# Fitting a minibinder to a helical surface of a LigA-related protein

Greasy side chains gain from being buried, whereas charged ones resist losing their water unless they find a partner. This site mixes both kinds, with exposed aromatic rings lying among arginines and glutamines, so a binder has to cover the one sort without stranding the other. The target was a DNA ligase LigA-related protein from Paenibacillus, possibly a single domain of it, and the binder was a helical protein of 93 residues.

Target sequence: MTSRNDDFLTVATIMQRRRQFLVHSFLYYVLDESFISDGQFNDWCRELIQLQADHPDLCADLPYHELTKNLNTDFSAEAMGIGKSDYPLPIVSAALFTLHQHKKSKTAFKNFAEKYGYGLES

Starting binder: SKDAIEFLDVLLDILKELKDDGLFDEAVEEAYELVKKVKKKVEKDPKFKELIAEVLKKFKGMDSDELLENIFDIVETLAAVYRFFEAKEEEDQ

Predicted complex (target, then binder):
């Protein structure tokens, strides 16, 4: 495959790492929930920092650029000033859904989300 | 190859089953339509098919429970790749 295909794979990885940062930051800081190790979260953040440093042209046009562009070695959304209301609805929805499935909850997702204070629409 | 299409069909089956939850019907419907668009383009464009097959390797080895747990992460990754591919096609026009 050409270097063009490498860019698409890089885009896929950037998106995956941006979402991992935002989803697990939301779970940790907003919901007080965590089911990945600090080591795993930090490794994903280090990779994201490196990817964004290496591929500024790719990063600028991808979703969540403004929320993630200043990620540094603190790995802390809270230190970056990302508060509860700053998380986009797709991130909030995905985080609650992922938590619901991880816990293997028998509660309907709507009732599960309401327990955390969310009546979500996408 | 058939592996990419089979994987996308598994995602479509998962998304179809999720429609019953109510609260996220719009998000699940949008995800379903996106995966259908990705599959349709995979069927028509050999370059895109190869690309999606490579992207899907990031999720290789996940069982049904793991795919379900990660469904929105997978779909949004595919969405970003799909949109990036379309933007590059438009630049080449």
């Amino acid at each position: 495959m050409t270097s063009r295909n490498d860019d698409f794979l890089t885009v896929a990885t950037i998106m995956q790492r941006r979402r991992q940062f935002l989803v697990h930051s939301f779970l940790y800081y907003v919901l007080d929930e965590s089911f990945i190790s600090d080591g795993q979260f930090n490794d994903w953040c280090r990779e994201l920092i490196q990817l964004q440093a290496d591929h500024p042209d790719l990063c600028a046009d991808l979703p969540y650029h403004e929320l993630t562009k200043n990620l540094n070695t603190d790995f802390s959304a809270e230190a970056m000033g990302i508060g509860k209301s700053d998380y986009p609805l797709p991130i909030v929805s995905a985080a609650l859904f992922t938590l619901h499935q991880h816990k293997k909850s028998k509660t309907a997702f709507k009732n599960f989300a309401e327990k955390y204070g969310y009546g979500l629409e996408s | 190859s058939k592996d990419a299409i089979e994987f996308l069909d598994v995602l479509l089956d998962i998304l179809k089953e999720l429609k019953d939850d109510g609260l996220f019907d719009e998000a699940v419907e949008e995800a379903y339509e996106l995966v259908k668009k990705v599959k349709k383009k995979v069927e028509k464009d050999p370059k895109f098919k190869e690309l999606i097959a490579e992207v899907l390797k990031k999720f290789k080895g996940m069982d049904s429970d793991e795919l379900l747990e990660n469904i929105f992460d997978i779909v949004e990754t595919l969405a970003a790749v799909y949109r990036f591919f379309e933007a590059k096609e438009e630049e080449d026009q």

All structures and effects on binding were computed, and none has been tested experimentally. In each round, a script changed binder residues in the best design so far, which also served as the comparison.

## Helix 4 and its neighbors

Round 1 tried Lys47Glu + Ala80Thr, and the predicted hold was neither firmer nor looser. In helix 3, Glu47 turned a like-charge encounter with the target's Arg4 into a salt bridge, while Thr80 touched the target's Met15 as alanine had. The binder's Lys58 lost its hydrogen bond to the target's Gln16, perhaps offsetting any gain. The starting design stayed.

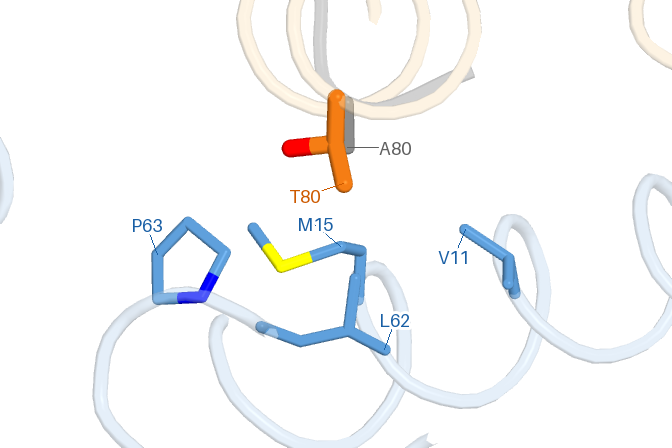
Ala80Thr near the target's Val11 and Met15, with the old side chain gray, the new one orange and target residues blue. Throughout, dashed lines are the polar contacts of just the one model drawn; the description keeps to bonds found in a majority of the models.

In round 2, Phe24His + Glu69Gly + Asp73His loosened the modeled grip and was dropped. His24, in helix 2, lost the target's Phe109. Gly69 kept the backbone hydrogen bond to the target's Thr98 but had no side chain to reach Gln101 or His102. His73 exchanged a salt bridge with the target's Arg19 for a hydrogen bond.

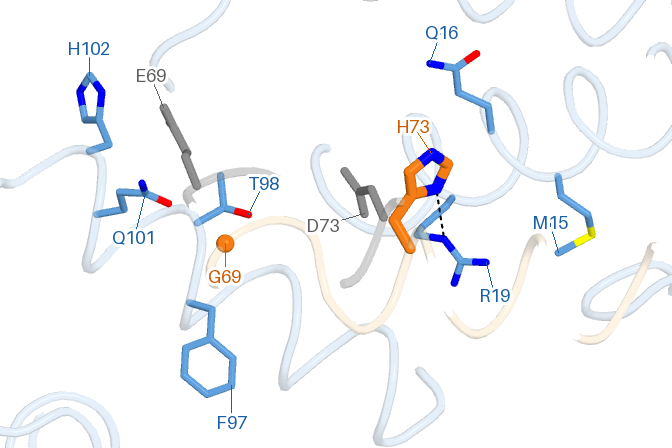
Glu69Gly and Asp73His with the target's Arg19, Thr98 and His102.

Round 3, Glu26Tyr + Leu51Trp + Phe84Leu, was predicted to be strongly unfavorable and was discarded. Tyr26 found no lasting partner, and Trp51 met the target's Phe8 just as leucine had. Leu84 still touched the target's Asp7, Phe8 and Val11 but fell short of Leu58, suggesting that it underfilled this patch.

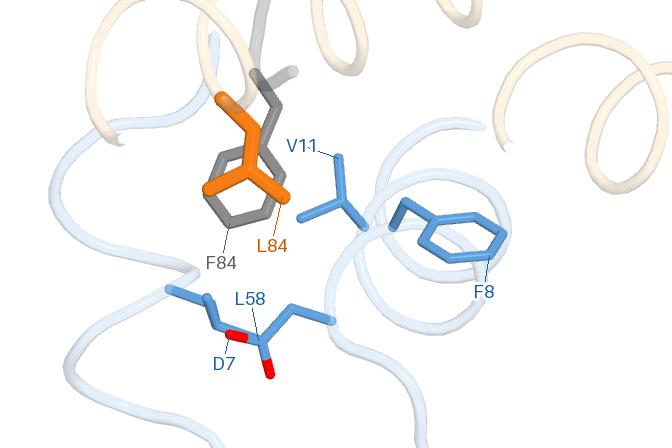
Phe84Leu among the target's Asp7, Phe8, Val11 and Leu58.

With Leu18Gln + Phe84Tyr in round 4, the binder was predicted to hold more firmly, and both changes were carried forward. Gln18, in helix 1, stayed against the target's Phe97. Tyr84 kept a ring on the target's Phe8, Val11 and Leu58, though it left Asp7. Both changes added polarity, but the contacts did not explain the gain.

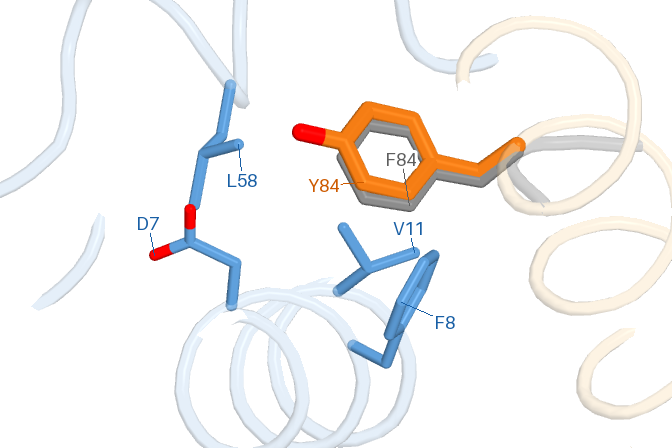
Phe84Tyr beside the target's Phe8, Val11 and Leu58.

In round 5, Phe24Gly + Glu26Arg + Asp73Trp + Tyr84Arg severely undermined the computed interaction and was not kept. Gly24 gave up the target's Phe109, Trp73 could not pair ionically with its Arg19, and Arg26 had no steady partner. Arg84 gained a salt bridge to the target's Asp7 but lost Val11, bringing charge into a largely greasy patch.

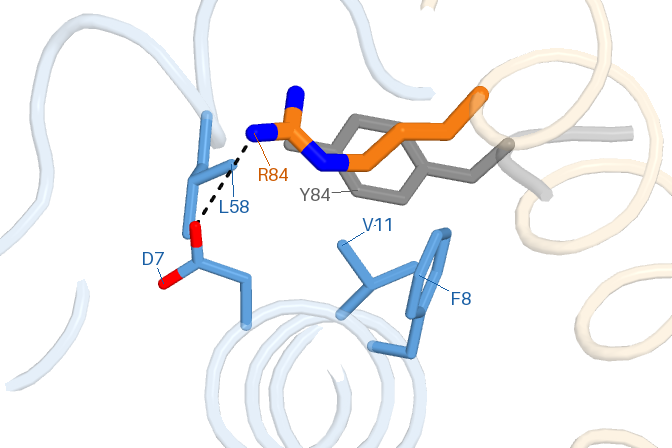
Tyr84Arg with the target's Asp7, Phe8 and Val11.

## The patches around the target's Phe97 and Phe8

Round 6 introduced Phe24Ile + Glu26Leu + Val81Ile, whose predicted hold was looser than that of the best design so far. Ile24 traded the target's Ser93 for Phe97 while keeping Phe109, and Leu26 stayed out of contact. Ile81 reached beyond the target's Ala12 to Phe8 and Val11. These contacts offered no clear reason for the decline, and the changes were dropped.

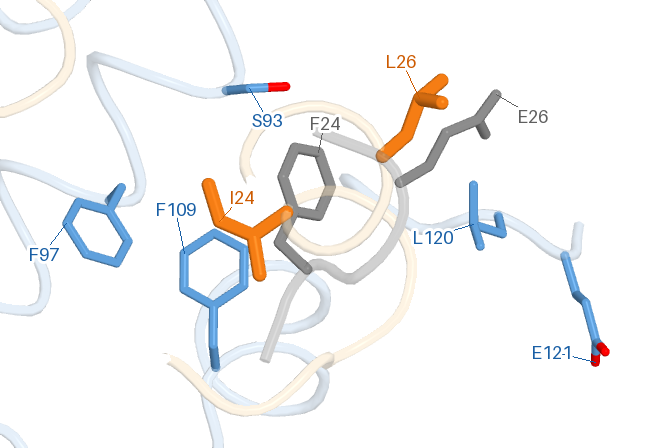
Phe24Ile and Glu26Leu with the target's Ser93, Phe97 and Phe109.

In round 7, Asp25Trp + Tyr84Ile + Lys88Glu loosened the modeled grip sharply and was rejected. Trp25 only grazed the target's Leu120, and Glu88 left its Phe8 for a salt bridge with Arg4. Ile84, like leucine earlier, missed the target's Leu58, again suggesting that a short aliphatic group could not replace the ring.

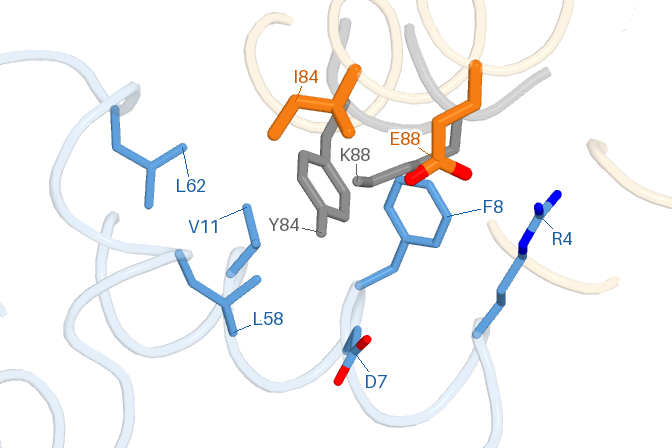
Tyr84Ile and Lys88Glu with the target's Arg4, Phe8 and Leu58.

Round 8, Glu54Asp + Phe59Tyr + Glu69Asp, was computed to be unfavorable and was set aside. In helix 3, Asp54 drew back from the target's Leu9, and Tyr59 lost a faint contact with its Gln16. Asp69 hydrogen-bonded to the target's Gln101 but no longer reached His102. The charge was unchanged, so the missing methylene may have mattered.

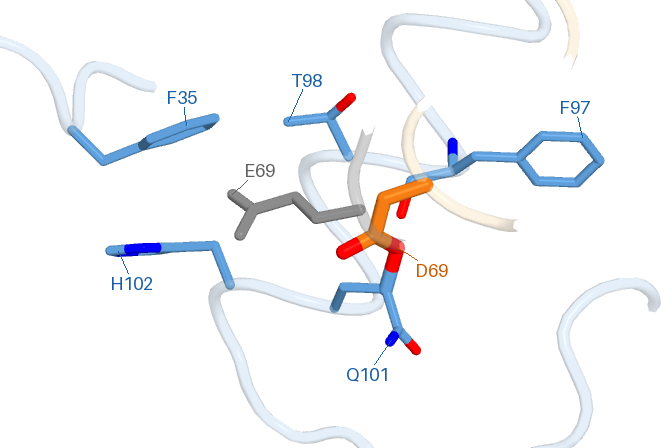
Glu69Asp beside the target's Thr98, Gln101 and His102.

With Leu68Ile + Glu69Ala + Phe72Met + Lys88Ile in round 9, the binder was expected to hold less firmly, so none was kept. Ile68 retreated from the target's Phe97 and Gln101, and Ala69 lost its His102. Met72 added the target's Pro90 to Ala94 and Phe97, while Ile88 moved from its Phe8 to Arg4. Once more, a shortened residue 69 accompanied a decline.

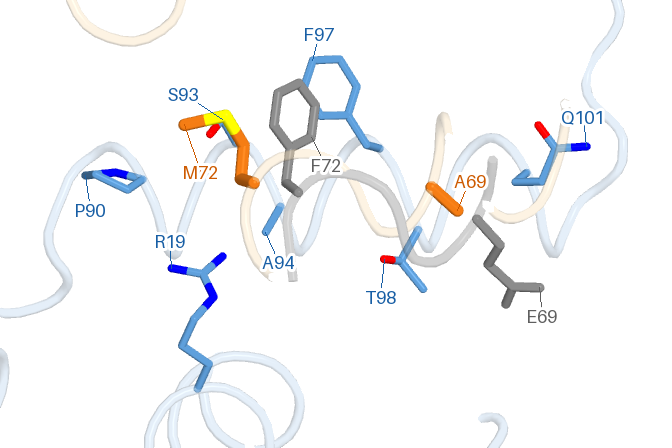
Glu69Ala and Phe72Met with the target's Pro90, Phe97 and Gln101.

Round 10's change, Thr77Ile, reinforced the predicted interaction and was carried forward. In the middle of helix 4, threonine had touched only the target's Ala12, whereas isoleucine also reached Met15 and Gln16. Because the change came alone, the credit was its own. It probably filled spare room and avoided burying a hydroxyl.

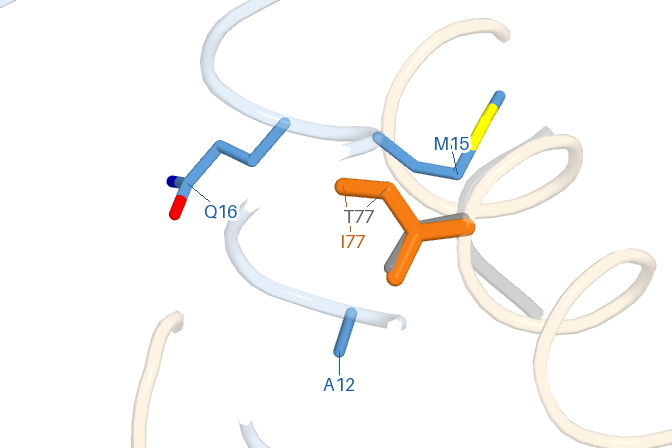
Thr77Ile against the target's Ala12, Met15 and Gln16.

## The loop before helix 2 and the start of helix 4

Round 11 tried Leu23Phe + Phe24Trp + Asp73Tyr, and the predicted hold was far looser, so the changes were dropped. Phe23, in the loop, spread over the target's Leu89, Ser93, Phe109 and Gly119, and Trp24 added Phe97. Tyr73 lay against the target's Arg19 and Gln20 without the salt bridge. Crowding or the lost charge pair may have outweighed the wider contact.

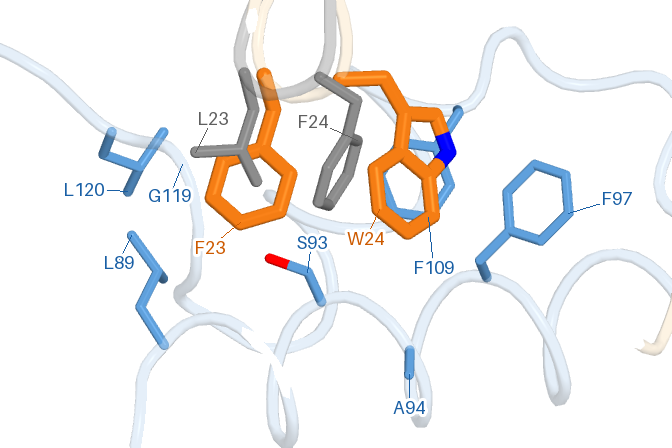
Leu23Phe and Phe24Trp with the target's Leu89, Phe97 and Phe109.

In round 12, Glu26Lys + Ala27Leu + Glu69Lys + Lys88Val tightened the modeled grip, and all four were carried forward. Lys26 made no steady contact, Leu27 brushed the target's Ser93, and Val88 settled against its Arg4. Lys69 preserved the hydrogen bonds to the target's Thr98 and His102 and extended to Phe35. Although no change was isolated, reach seemed to matter more than charge at position 69.

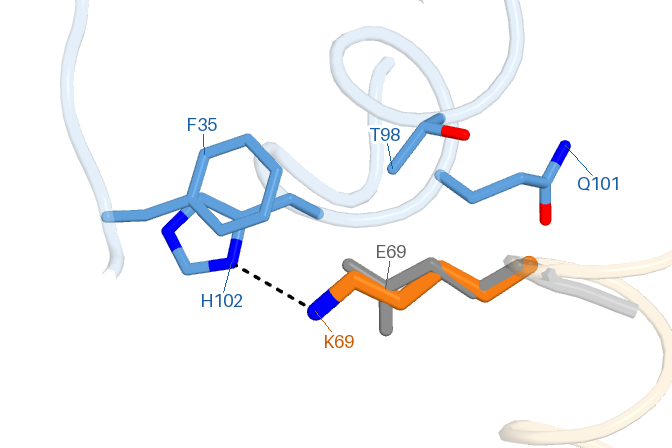
Glu69Lys with the target's Phe35, Thr98 and His102.

Round 13, Leu23Tyr + Leu68Ile, had essentially no predicted effect and was not adopted. Tyr23 swapped the target's Leu120 for Phe109, one hydrophobic partner for another. This time Ile68 retained the target's Phe97 and Gln101, so isoleucine apparently could serve there.

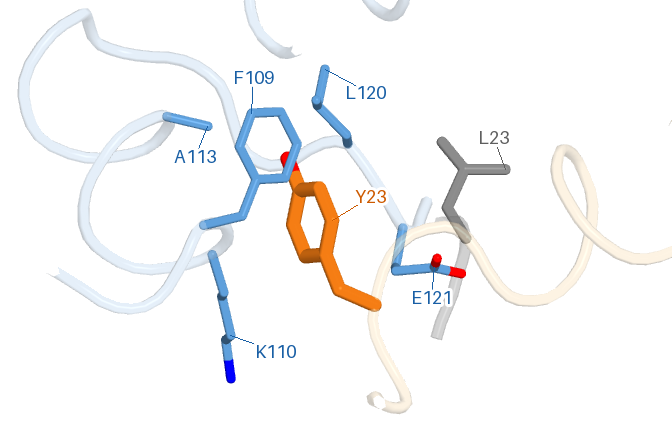
Leu23Tyr near the target's Phe109 and Leu120, with the old binder laid onto the new pose.

With Leu68Ser + Asp73Arg in round 14, the binder was predicted to hold much less firmly, and the pair was discarded. Small, polar Ser68 lost the target's Phe97 and Gln101. Arg73 replaced the salt bridge to the target's Arg19 with a contact between positive charges. Either could have been costly.

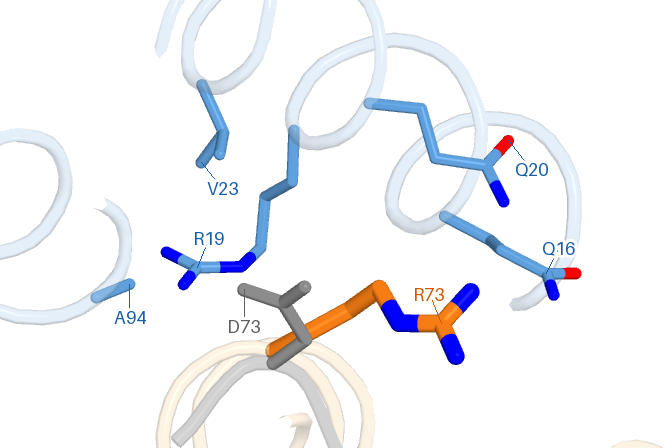
Asp73Arg beside the target's Gln16, Arg19 and Gln20.

In round 15, Leu23Met + Ile71Trp + Glu76Trp greatly undermined the computed interaction and was rejected. Met23 added the target's Gly119 to Leu120, and Trp71 stayed on its Phe97. Trp76 forfeited both the salt bridge to the target's Arg19 and the hydrogen bond to Tyr64. The binder's Lys69 also came away from the target's Thr98, hinting that the added bulk had displaced helix 4.

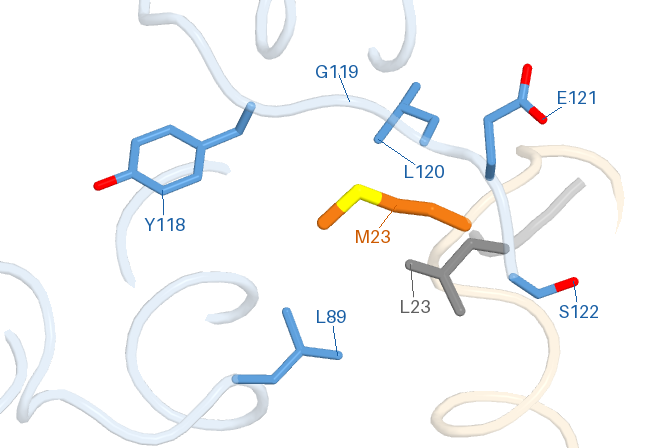
Leu23Met near the target's Gly119 and Leu120.

## The loop and the face opposite the target's Ala12

Round 16 introduced Leu23Tyr + Ile71Pro + Ile77Val + Val81Leu, with a predicted hold about equal to that of the best design so far, which stayed. Tyr23 shifted to the target's Leu89, Tyr118 and Gly119, and Pro71 still touched its Phe97. Val77 lost the target's Met15 and Gln16, while Leu81 gained its Val11, so losses and gains may have balanced.

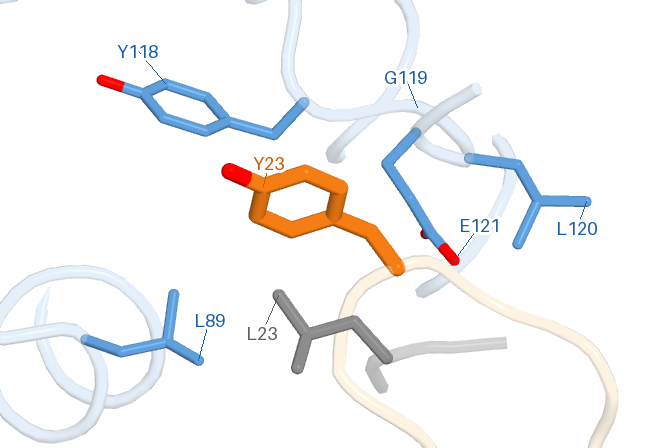
Leu23Tyr with the target's Leu89, Tyr118 and Gly119, the old binder laid onto the new pose.

In round 17, Leu23Met + Val55Ala + Lys58Tyr + Phe85Tyr loosened the modeled grip greatly and was dropped. Met23 lay along the target's Tyr118, Gly119 and Leu120, and Tyr85 remained on its Phe8. Ala55 only skimmed the target's Ala12, while Tyr58 kept the hydrogen bond to Thr13 but lost Ala12 and Gln16. Helix 3 had plausibly lost much of its footing.

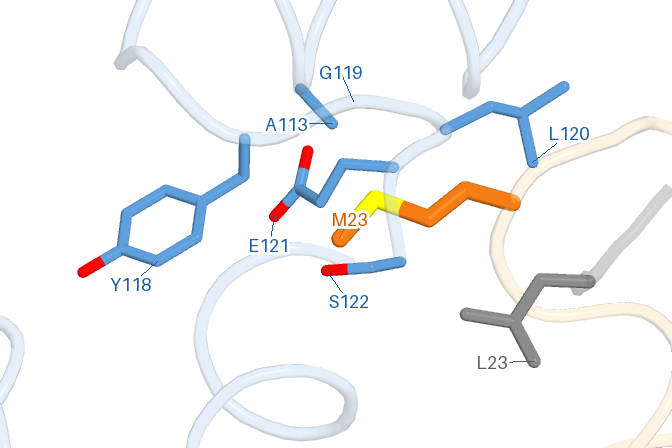
Leu23Met alongside the target's Tyr118, Gly119 and Leu120.

Round 18, Phe24Leu + Glu50Arg + Leu68Val, was predicted to be favorable and was carried forward. Leu24 kept the target's Phe97 and Phe109, Val68 kept its Phe97 and Gln101, and Arg50 had no lasting partner. The binder's Gln18 and Leu27 settled against the target's Phe97 and Ser93, respectively. Smaller side chains may have allowed closer seating, though that would not explain why isoleucine at 24 had fared differently.

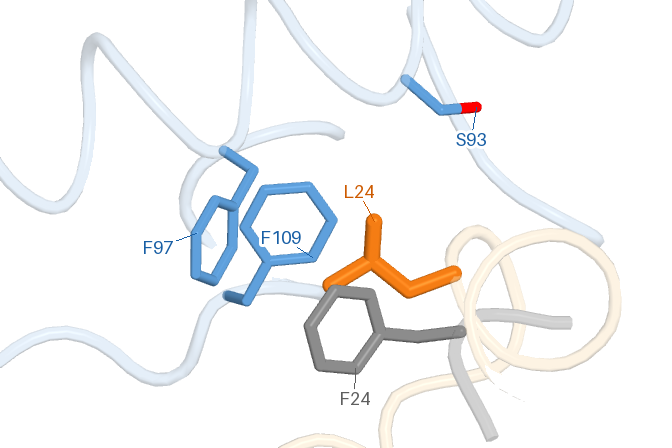
Phe24Leu with the target's Ser93, Phe97 and Phe109.

With Leu24Lys + Ile77Tyr + Ala80Lys in round 19, the binder was predicted to hold far less firmly, and the changes were discarded. The complex could not be modeled reliably, so the new contacts were unknown. The lysines replaced residues that had faced the target's Phe97, Phe109 and Met15, and tyrosine put a large ring near its Ala12. Buried charge and crowding were both plausible causes.

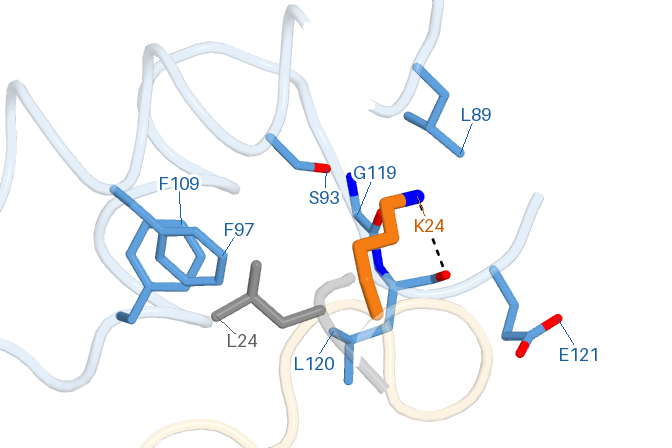
Leu24Lys with the target's Phe97 and Phe109.

## The whole interface

The best design overall came from round 18 and combined the changes of rounds 4, 10, 12 and 18. Its interface was modeled with confidence, and its predicted binding was far better than the starting design's.

Final binder: SKDAIEFLDVLLDILKEQKDDGLLDKLVEEAYELVKKVKKKVEKDPKFKRLIAEVLKKFKGMDSDELVKNIFDIVEILAAVYRYFEAVEEEDQ

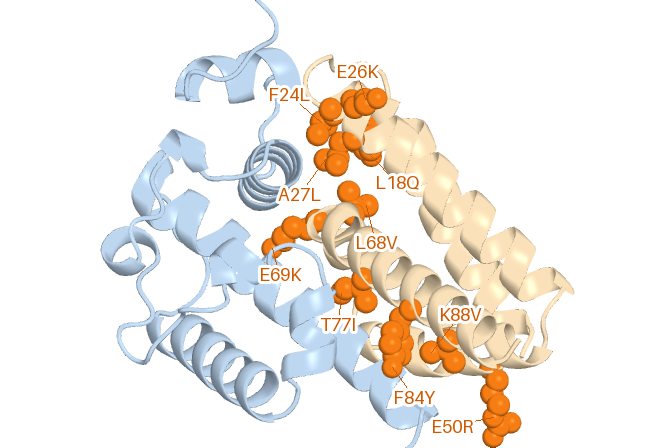
The final complex, with the target pale blue, the binder pale orange and side chains that differ from the start shown as orange spheres.

Since most changes came in groups, most lessons about single positions remained inferences. The predictions favored two hydrophobic patches with a polar anchor between them. Around the target's Phe97 and Phe109, they favored leucine at binder position 24 and a modest aliphatic residue at 68, supported by Ile71 and Phe72. Along the target's Phe8, Val11, Ala12 and Met15, they favored an aromatic ring at binder position 84, especially tyrosine, and isoleucine at 77, with the binder's Val55 and Lys58 alongside.

For the anchor, the predictions favored acidic residues at binder positions 73 and 76, facing the target's Arg19. Nearby, position 69 did best with a long polar side chain able to reach the target's His102. The things to avoid were removing those acids, shortening 69, losing the ring at 84, and putting polar or charged groups at 24 or serine at 68. Extra bulk in the loop and new salt bridges to the target's Arg4 or Asp7 never accompanied a predicted gain.